Designing a minibinder against a VHS domain-containing protein from Rodentolepis nana

The binder covers a largely helical surface near the C-terminal end of this VHS domain-containing protein. Leucines and isoleucines make up much of it, alongside prolines, polar and charged side chains, and an aromatic tail.

Target sequence: MEICDALGETDEGPRDAIRAIRKRLTSSAGKDHISIWYTLILIEACLKNCGRRFQAQVANRDFLHDLIKVLLPKHNPPIQLQTKILYMIKVRFPIFF

Starting binder, 91 residues: MSKRIFAKIRAALFSGDDDEDEDLDVWIYYLLPAIIAIRRNNKGSDNADLFDEMEDAVDEFLNSSDPEEKLKLFQKVDSLADKILSALQKQ

Predicted complex (target, then binder):
């Protein structure tokens, strides 16, 4: 809740958060699966508890493209990440978009 | 699938509004690449028929111009995604 309150206070908060999230996803893919896992959990928490400005940043084609890249076979993603990402795209994102 | 999502899909298919069709295509468009990538990561699985069925259903959805057919195909895609999710969780 406190993280979502800080993000909701300015127009710049959601953009800065999504920029940091995208950077973590792209830099950690194939290298730090645990960091990616917690990043996905953070995205879900923010989708549920933060305003529509954060939701609009997740409904971004560039963001979704970066998320899909985590699944590339060259990154050897563990099954838990594969399941989580598919679940988010299929179940979570349509609720908010 | 939630009632809200079904309502959005039905409205998009029958409204003729390009903006709503684009939102629907974005959701489906990213689901297919995710499924393909997951299939490639799981080549030894017994789920090949399930992945084949999903890929065919999404392709039919994208190529159909009949709102009633697209709604049925969307429901099929949703059901197949649930089956794929269940299969992955059991591995």
């Amino acid at each position: 809740m406190e993280i979502c309150d800080a993000l909701g206070e300015t127009d710049e908060g959601p953009r800065d958060a999504i920029r940091a999230i995208r950077k973590r996803l792209t830099s950690s893919a194939g290298k730090d699966h645990i960091s990616i896992w917690y990043t996905l959990i953070l995205i879900e928490a923010c989708l549920k508890n933060c305003g529509r400005r954060f939701q609009a940043q997740v409904a971004n084609r560039d963001f979704l493209h970066d998320l899909i890249k985590v699944l590339l076979p060259k990154h050897n993603p563990p099954i838990q990440l594969q399941t989580k990402i598919l679940y988010m795209i299929k179940v979570r994102f349509p609720i908010f978009f | 699938m939630s009632k809200r999502i079904f309502a959005k899909i039905r409205a998009a298919l029958f409204s003729g509004d390009d903006d709503e069709d684009e939102d629907l295509d974005v959701w489906i468009y990213y689901l297919l690449p995710a499924i393909i990538a997951i299939r490639r990561n799981n080549k030894g699985s017994d789920n090949a028929d399930l992945f084949d069925e999903m890929e065919d259903a999404v392709d039919e959805f994208l190529n159909s111009s009949d709102p009633e057919e697209k709604l049925k195909l969307f429901q099929k895609v949703d059901s197949l995604a649930d089956k794929i999710l269940s299969a992955l969780q059991k591995q």

Initially, binder helix 2 runs across target L64, L71 and L86, helix 4 lies against target L86, Y87 and K90, and helix 1 reaches the tail. All structures and binding effects here are computed estimates, and none has been tested by experiment. Each candidate carries edits to the incumbent, the best binder so far, and is compared with it.

1. With I38Y, predicted affinity falls sharply. In the incumbent, binder I38 on helix 2 nestles against target L71, Q82 and L86. The candidate cannot be placed reliably on the target, so its new contacts are unknown. A long aromatic side chain with a hydroxyl plausibly fits badly where a compact, branched one sat.

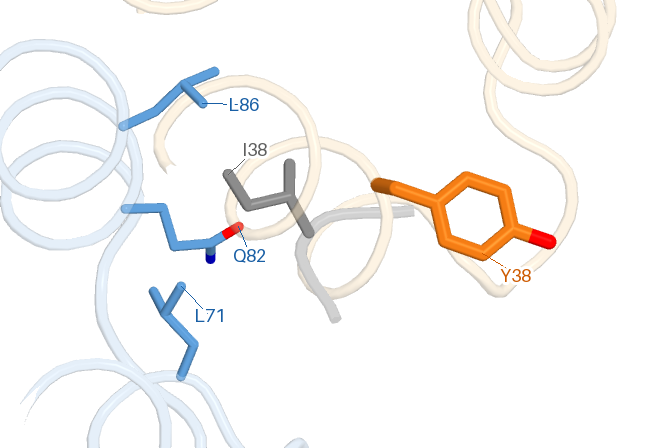
I38Y overlaid on the incumbent's pose near target L71, Q82 and L86, with the old side chain gray, the new one orange and target residues blue. Dashes in these pictures mark polar contacts in a single prediction; some don't hold up in repeat predictions, and the text doesn't count them.

2. The L88Q candidate is expected to be a much weaker binder. Binder L88, on helix 4, only grazes target I79, T83 and L86, yet with glutamine no dependable binding arrangement emerges. Such light contacts do not explain so large a loss; the leucine may also support the binder's own fold.

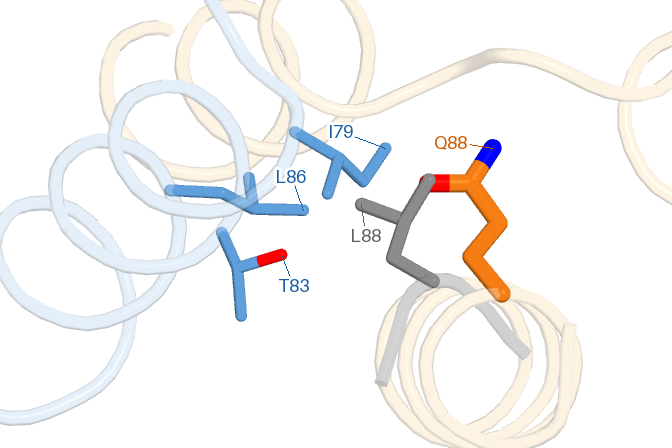
L88Q overlaid on the incumbent's pose near target I79, T83 and L86.

3. L31A + A37R comes out far behind in the prediction. On helix 2, binder L31 brushes target L86, I89 and K90, while binder A37 rests against target L71. The candidate's position is uncertain. Removing nonpolar bulk or putting a long, charged side chain beside a leucine could each be costly, and their effects cannot be separated.

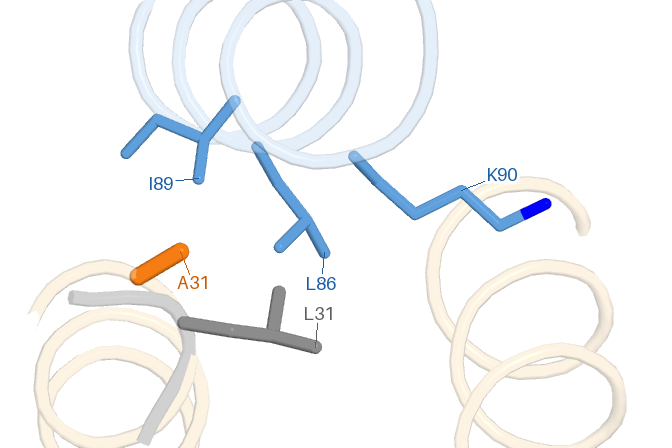
L31A overlaid on the incumbent's pose near target L86, I89 and K90.

4. L85F + L88P is expected to hurt greatly. Binder L85, on helix 4, lies against target L86 and Y87, with binder L88 about a turn further along. No trustworthy model of the complex results. Proline lacks the backbone NH needed for helical hydrogen bonding, and phenylalanine demands more room, so either could be responsible.

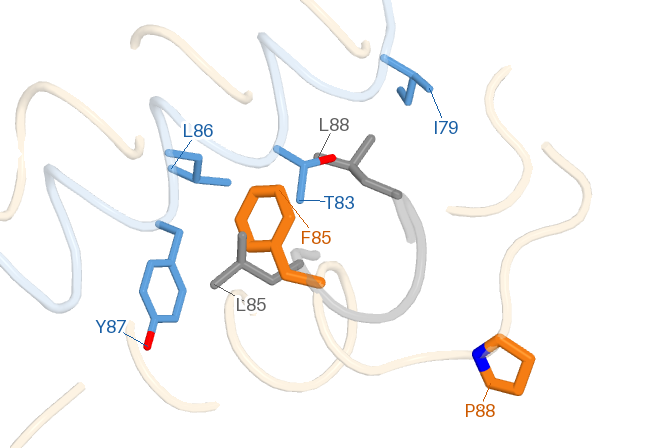
L85F + L88P overlaid on the incumbent's pose near target I79, T83, L86 and Y87.

5. N41Q + D82S gives a far poorer predicted binder. Binder N41, ending helix 2, hydrogen-bonds to the backbone of target L71. The longer glutamine still touches target P77 and Q82 and adds P73, but loses that bond. On helix 4, serine trades the salt bridge between binder D82 and target K90 for a hydrogen bond. Binder E22 also loses its salt bridge to target R61. Weakened polar anchoring is a likely cause, though neither edit is isolated.

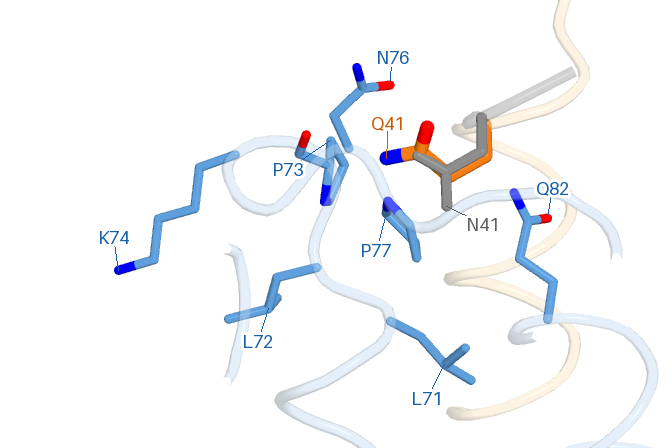
N41Q beside target L71, P73, P77 and Q82.

6. Predicted affinity drops steeply with N41Y + D78K. The edits remove both the asparagine that bonds to the backbone of target L71 and the helix 4 aspartate that pairs with target K90. The model finds no convincing placement. Tyrosine may crowd the target's proline-rich loop, or the new lysine may repel target K90.

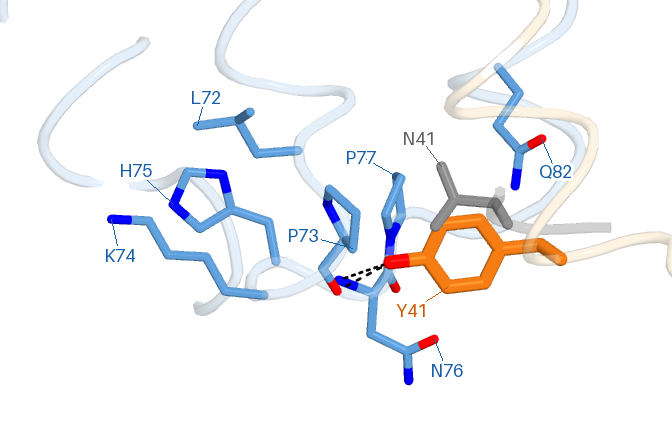
N41Y beside target L72, P73, P77 and Q82.

7. L88A + Q91E is expected to be a much weaker binder. Binder L88 and the terminal Q91 both make only glancing contact with target I79, and the candidate has no well-defined bound position. Losing the leucine is again a suspect, but the added negative charge cannot be excluded.

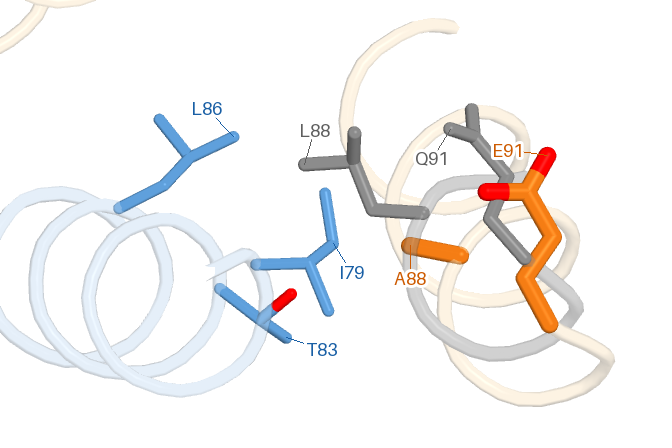
L88A + Q91E overlaid on the incumbent's pose near target I79, T83 and L86.

8. A34I + L88Q falls far behind in the prediction. Binder A34, on helix 2, sits at the edge of contact with target I68, L71 and I89. Where isoleucine would lie is unclear, because the complex is not modeled reliably. L88Q alone produces a similar failure, so this candidate says little about position 34.

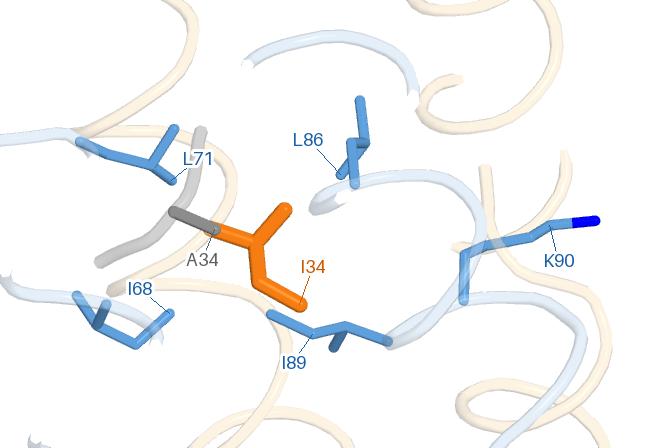
A34I overlaid on the incumbent's pose near target I68, L71, L86, I89 and K90.

9. For L85N + L88F, predicted affinity falls a long way. Asparagine puts a polar amide where binder L85 met target L86 and Y87, while phenylalanine enlarges position 88. No credible binding geometry emerges. Both leucines may be needed for their shape, but the pair cannot establish that.

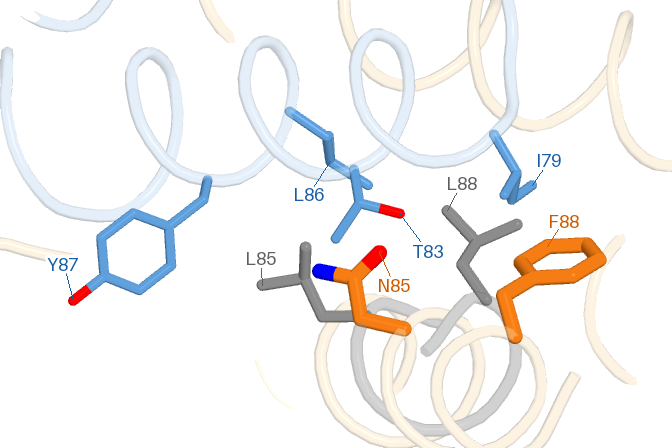
L85N + L88F overlaid on the incumbent's pose near target I79, T83, L86 and Y87.

10. D23K + D78M comes out ahead in the prediction. Binder D23, on helix 2, had no persistent contact, whereas lysine reaches target F97. Methionine at 78 gives up the salt bridge to target K90 but stays against it, plausibly along the lysine's hydrocarbon stem. Binder W27 and L31 now engage target I89, and binder I84 meets target L86, although helix 1 loses hydrogen bonds to the tail. Better nonpolar contact may outweigh those losses. Both edits are carried forward, sharing the credit.

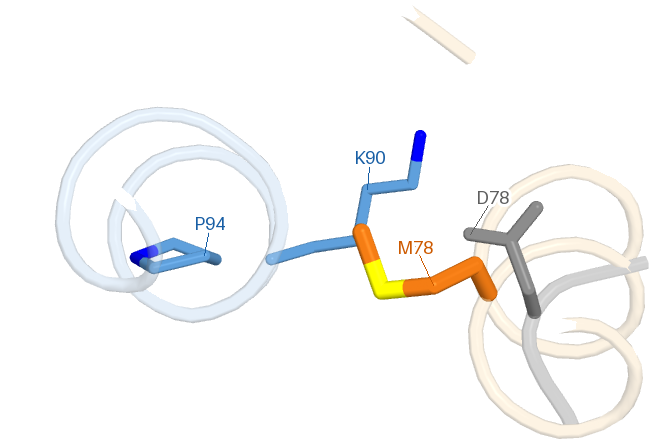
D78M beside target K90 and P94.

11. A81R is expected to hurt considerably. Binder A81, on helix 4, sits against target K90. Arginine keeps that contact and reaches target L86, but brings its positive charge close to the lysine's. Binder Y30 also loses contact with target R61 and I68. Repulsion, perhaps with crowding, probably outweighs the added surface.

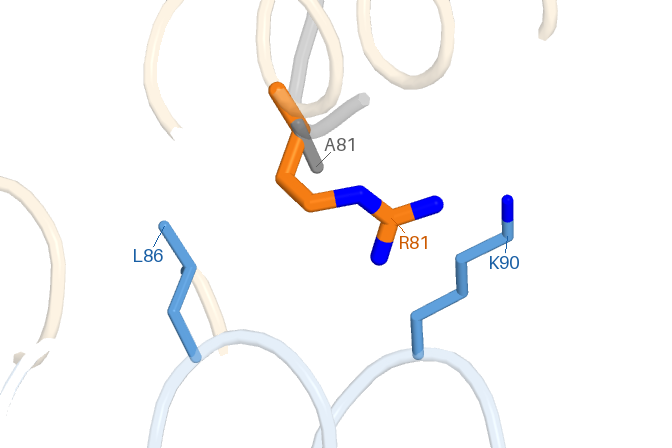
A81R beside target L86 and K90.

12. With A34V, predicted affinity rises. Where alanine hardly reached the target, valine sits against target I89, suggesting that its extra methyl groups fill spare room in a nonpolar patch. Binder V26 and Y30 gain contact with target F97, while some contacts lapse, including that of binder I38 with target L71. This candidate becomes the incumbent.

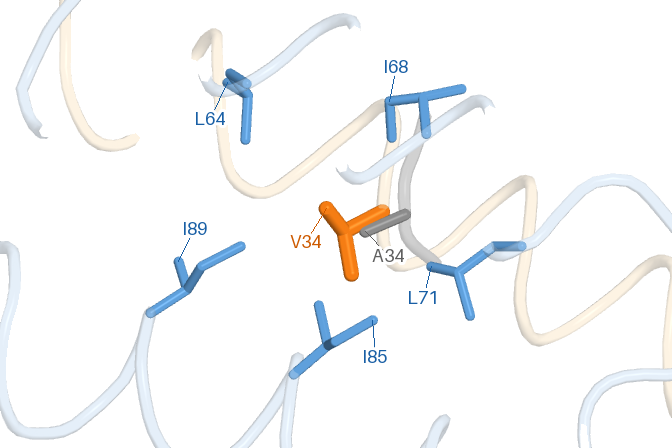
A34V beside target L64, I68, L71, I85 and I89.

13. N42Q + Q91W is a poorer predicted binder. Binder N42, in the loop after helix 2, hydrogen-bonds to target Q82; glutamine only skims that residue. Tryptophan at the binder's end finds no lasting partner, where Q91 had brushed target I79. The lost hydrogen bond is a plausible cause, though the tryptophan may contribute.

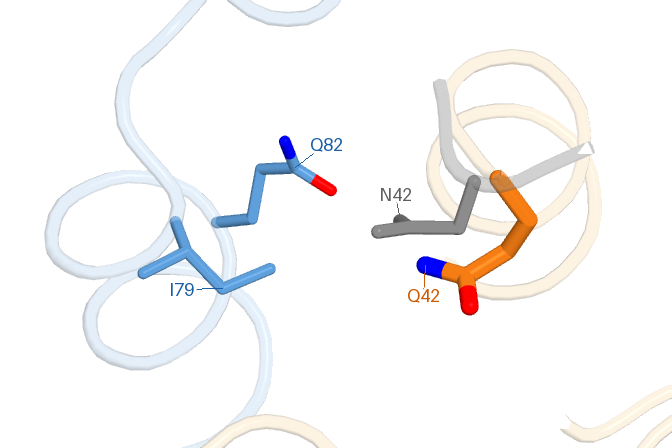
N42Q beside target I79 and Q82.

14. I5Q + A12I is expected to be a stronger binder. On helix 1, binder I5 lay against target I95, and glutamine lies against target F96 instead. Position 12 has no consistent target contact before or after. Binder R4 and K8 gain hydrogen bonds to the backbone of target F96 and F97, respectively, and binder I9 meets target F96, while helix 2 gives up contacts with target F97. The tail appears to settle more favorably against helix 1, though neither edit can be credited alone. Both are kept.

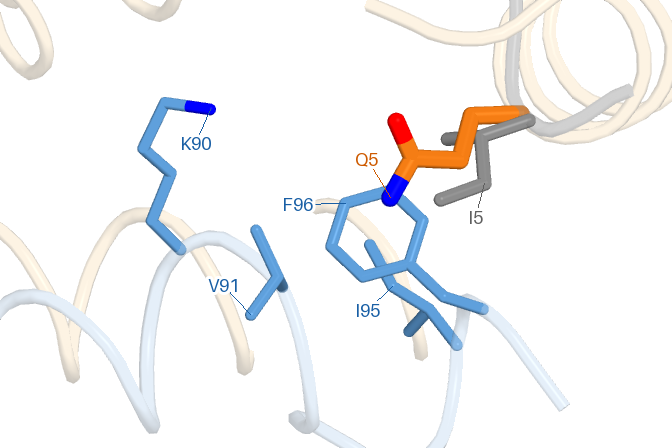
I5Q beside target K90, V91, I95 and F96.

15. R4I + W27L comes out behind in the prediction. Isoleucine loses the hydrogen bond from binder R4 to the backbone of target F96 and makes no stable contact. Binder W27, on helix 2, bonded to the backbone of target I89 and touched target I89, F93, I95 and F96. Leucine meets target F93, P94 and F97, but has no side-chain hydrogen-bond donor. Binder Q5 and K8 also lose tail contacts, so the edits together probably loosen the hold on the tail.

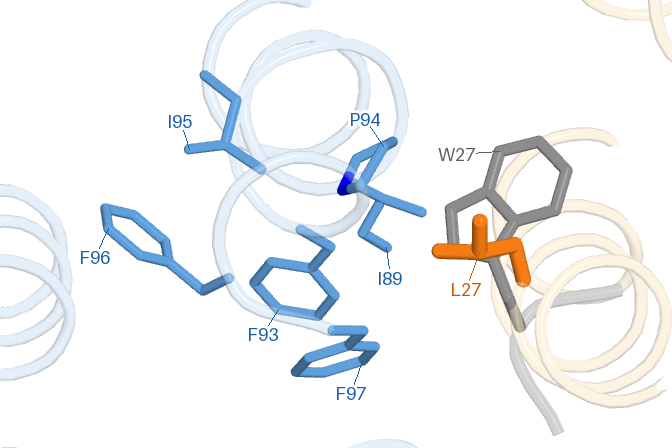
W27L beside target I89 and the stretch from F93 to F97.

16. L85F makes predicted affinity fall sharply. Phenylalanine touches the same target residues as leucine did, T83, L86 and Y87, but the binder shifts. Distant contacts disappear, including the bonds from binder R4 and K8 to the backbone of target F96 and I95. The larger ring seems to be accommodated only by displacing the binder, which could also account for part of the loss with L85F + L88P.

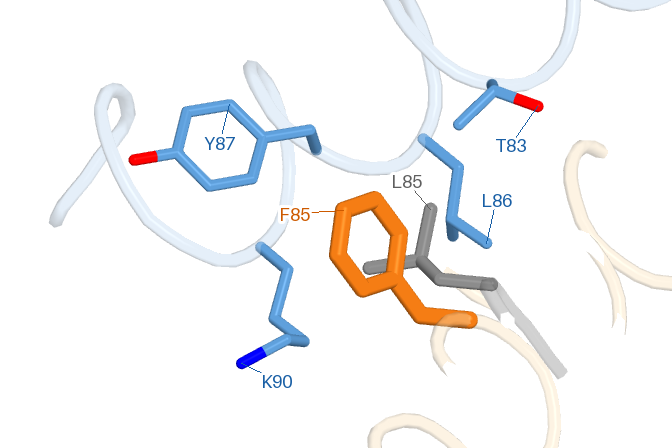
L85F beside target T83, L86, Y87 and K90.

The best design overall is candidate 14, which carries I5Q + A12I + D23K + A34V + D78M. It is expected to be a much stronger binder than the starting design, and its interface is modeled with confidence.

Final binder: MSKRQFAKIRAILFSGDDDEDEKLDVWIYYLLPVIIAIRRNNKGSDNADLFDEMEDAVDEFLNSSDPEEKLKLFQKVMSLADKILSALQKQ

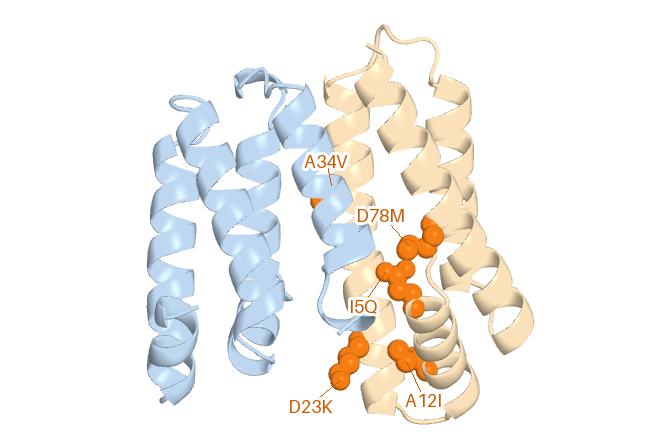
The final complex, with the target pale blue, the binder pale orange and side chains that differ from the start shown as orange spheres.

The predictions favor a closely fitted nonpolar core over target L86 and I89: binder L31, I35, I38, I84 and L85, with a modestly sized valine at 34. Binder Y30 covers target A59, L64, I89 and F93, and leucine remains preferred at binder position 88 despite its light contact. Beside target K90, the favored arrangement is a nonpolar methionine at binder position 78, a small residue at 81 and an acidic one at 82.

Around this core, the predictions favor side chains able to form hydrogen bonds: binder W27 to the backbone of target I89, R4 and K8 to the backbone of the target's tail, and the short amides N41 and N42 to the backbone of target L71 and to target Q82. Binder Q5, I9, F74 and M78 surround target F96. Several of these preferences rest on paired edits or modeled contacts alone. The clearest things to avoid, each predicted to hurt on its own, are tyrosine at binder position 38, phenylalanine at 85, glutamine at 88, and arginine at 81 next to target K90.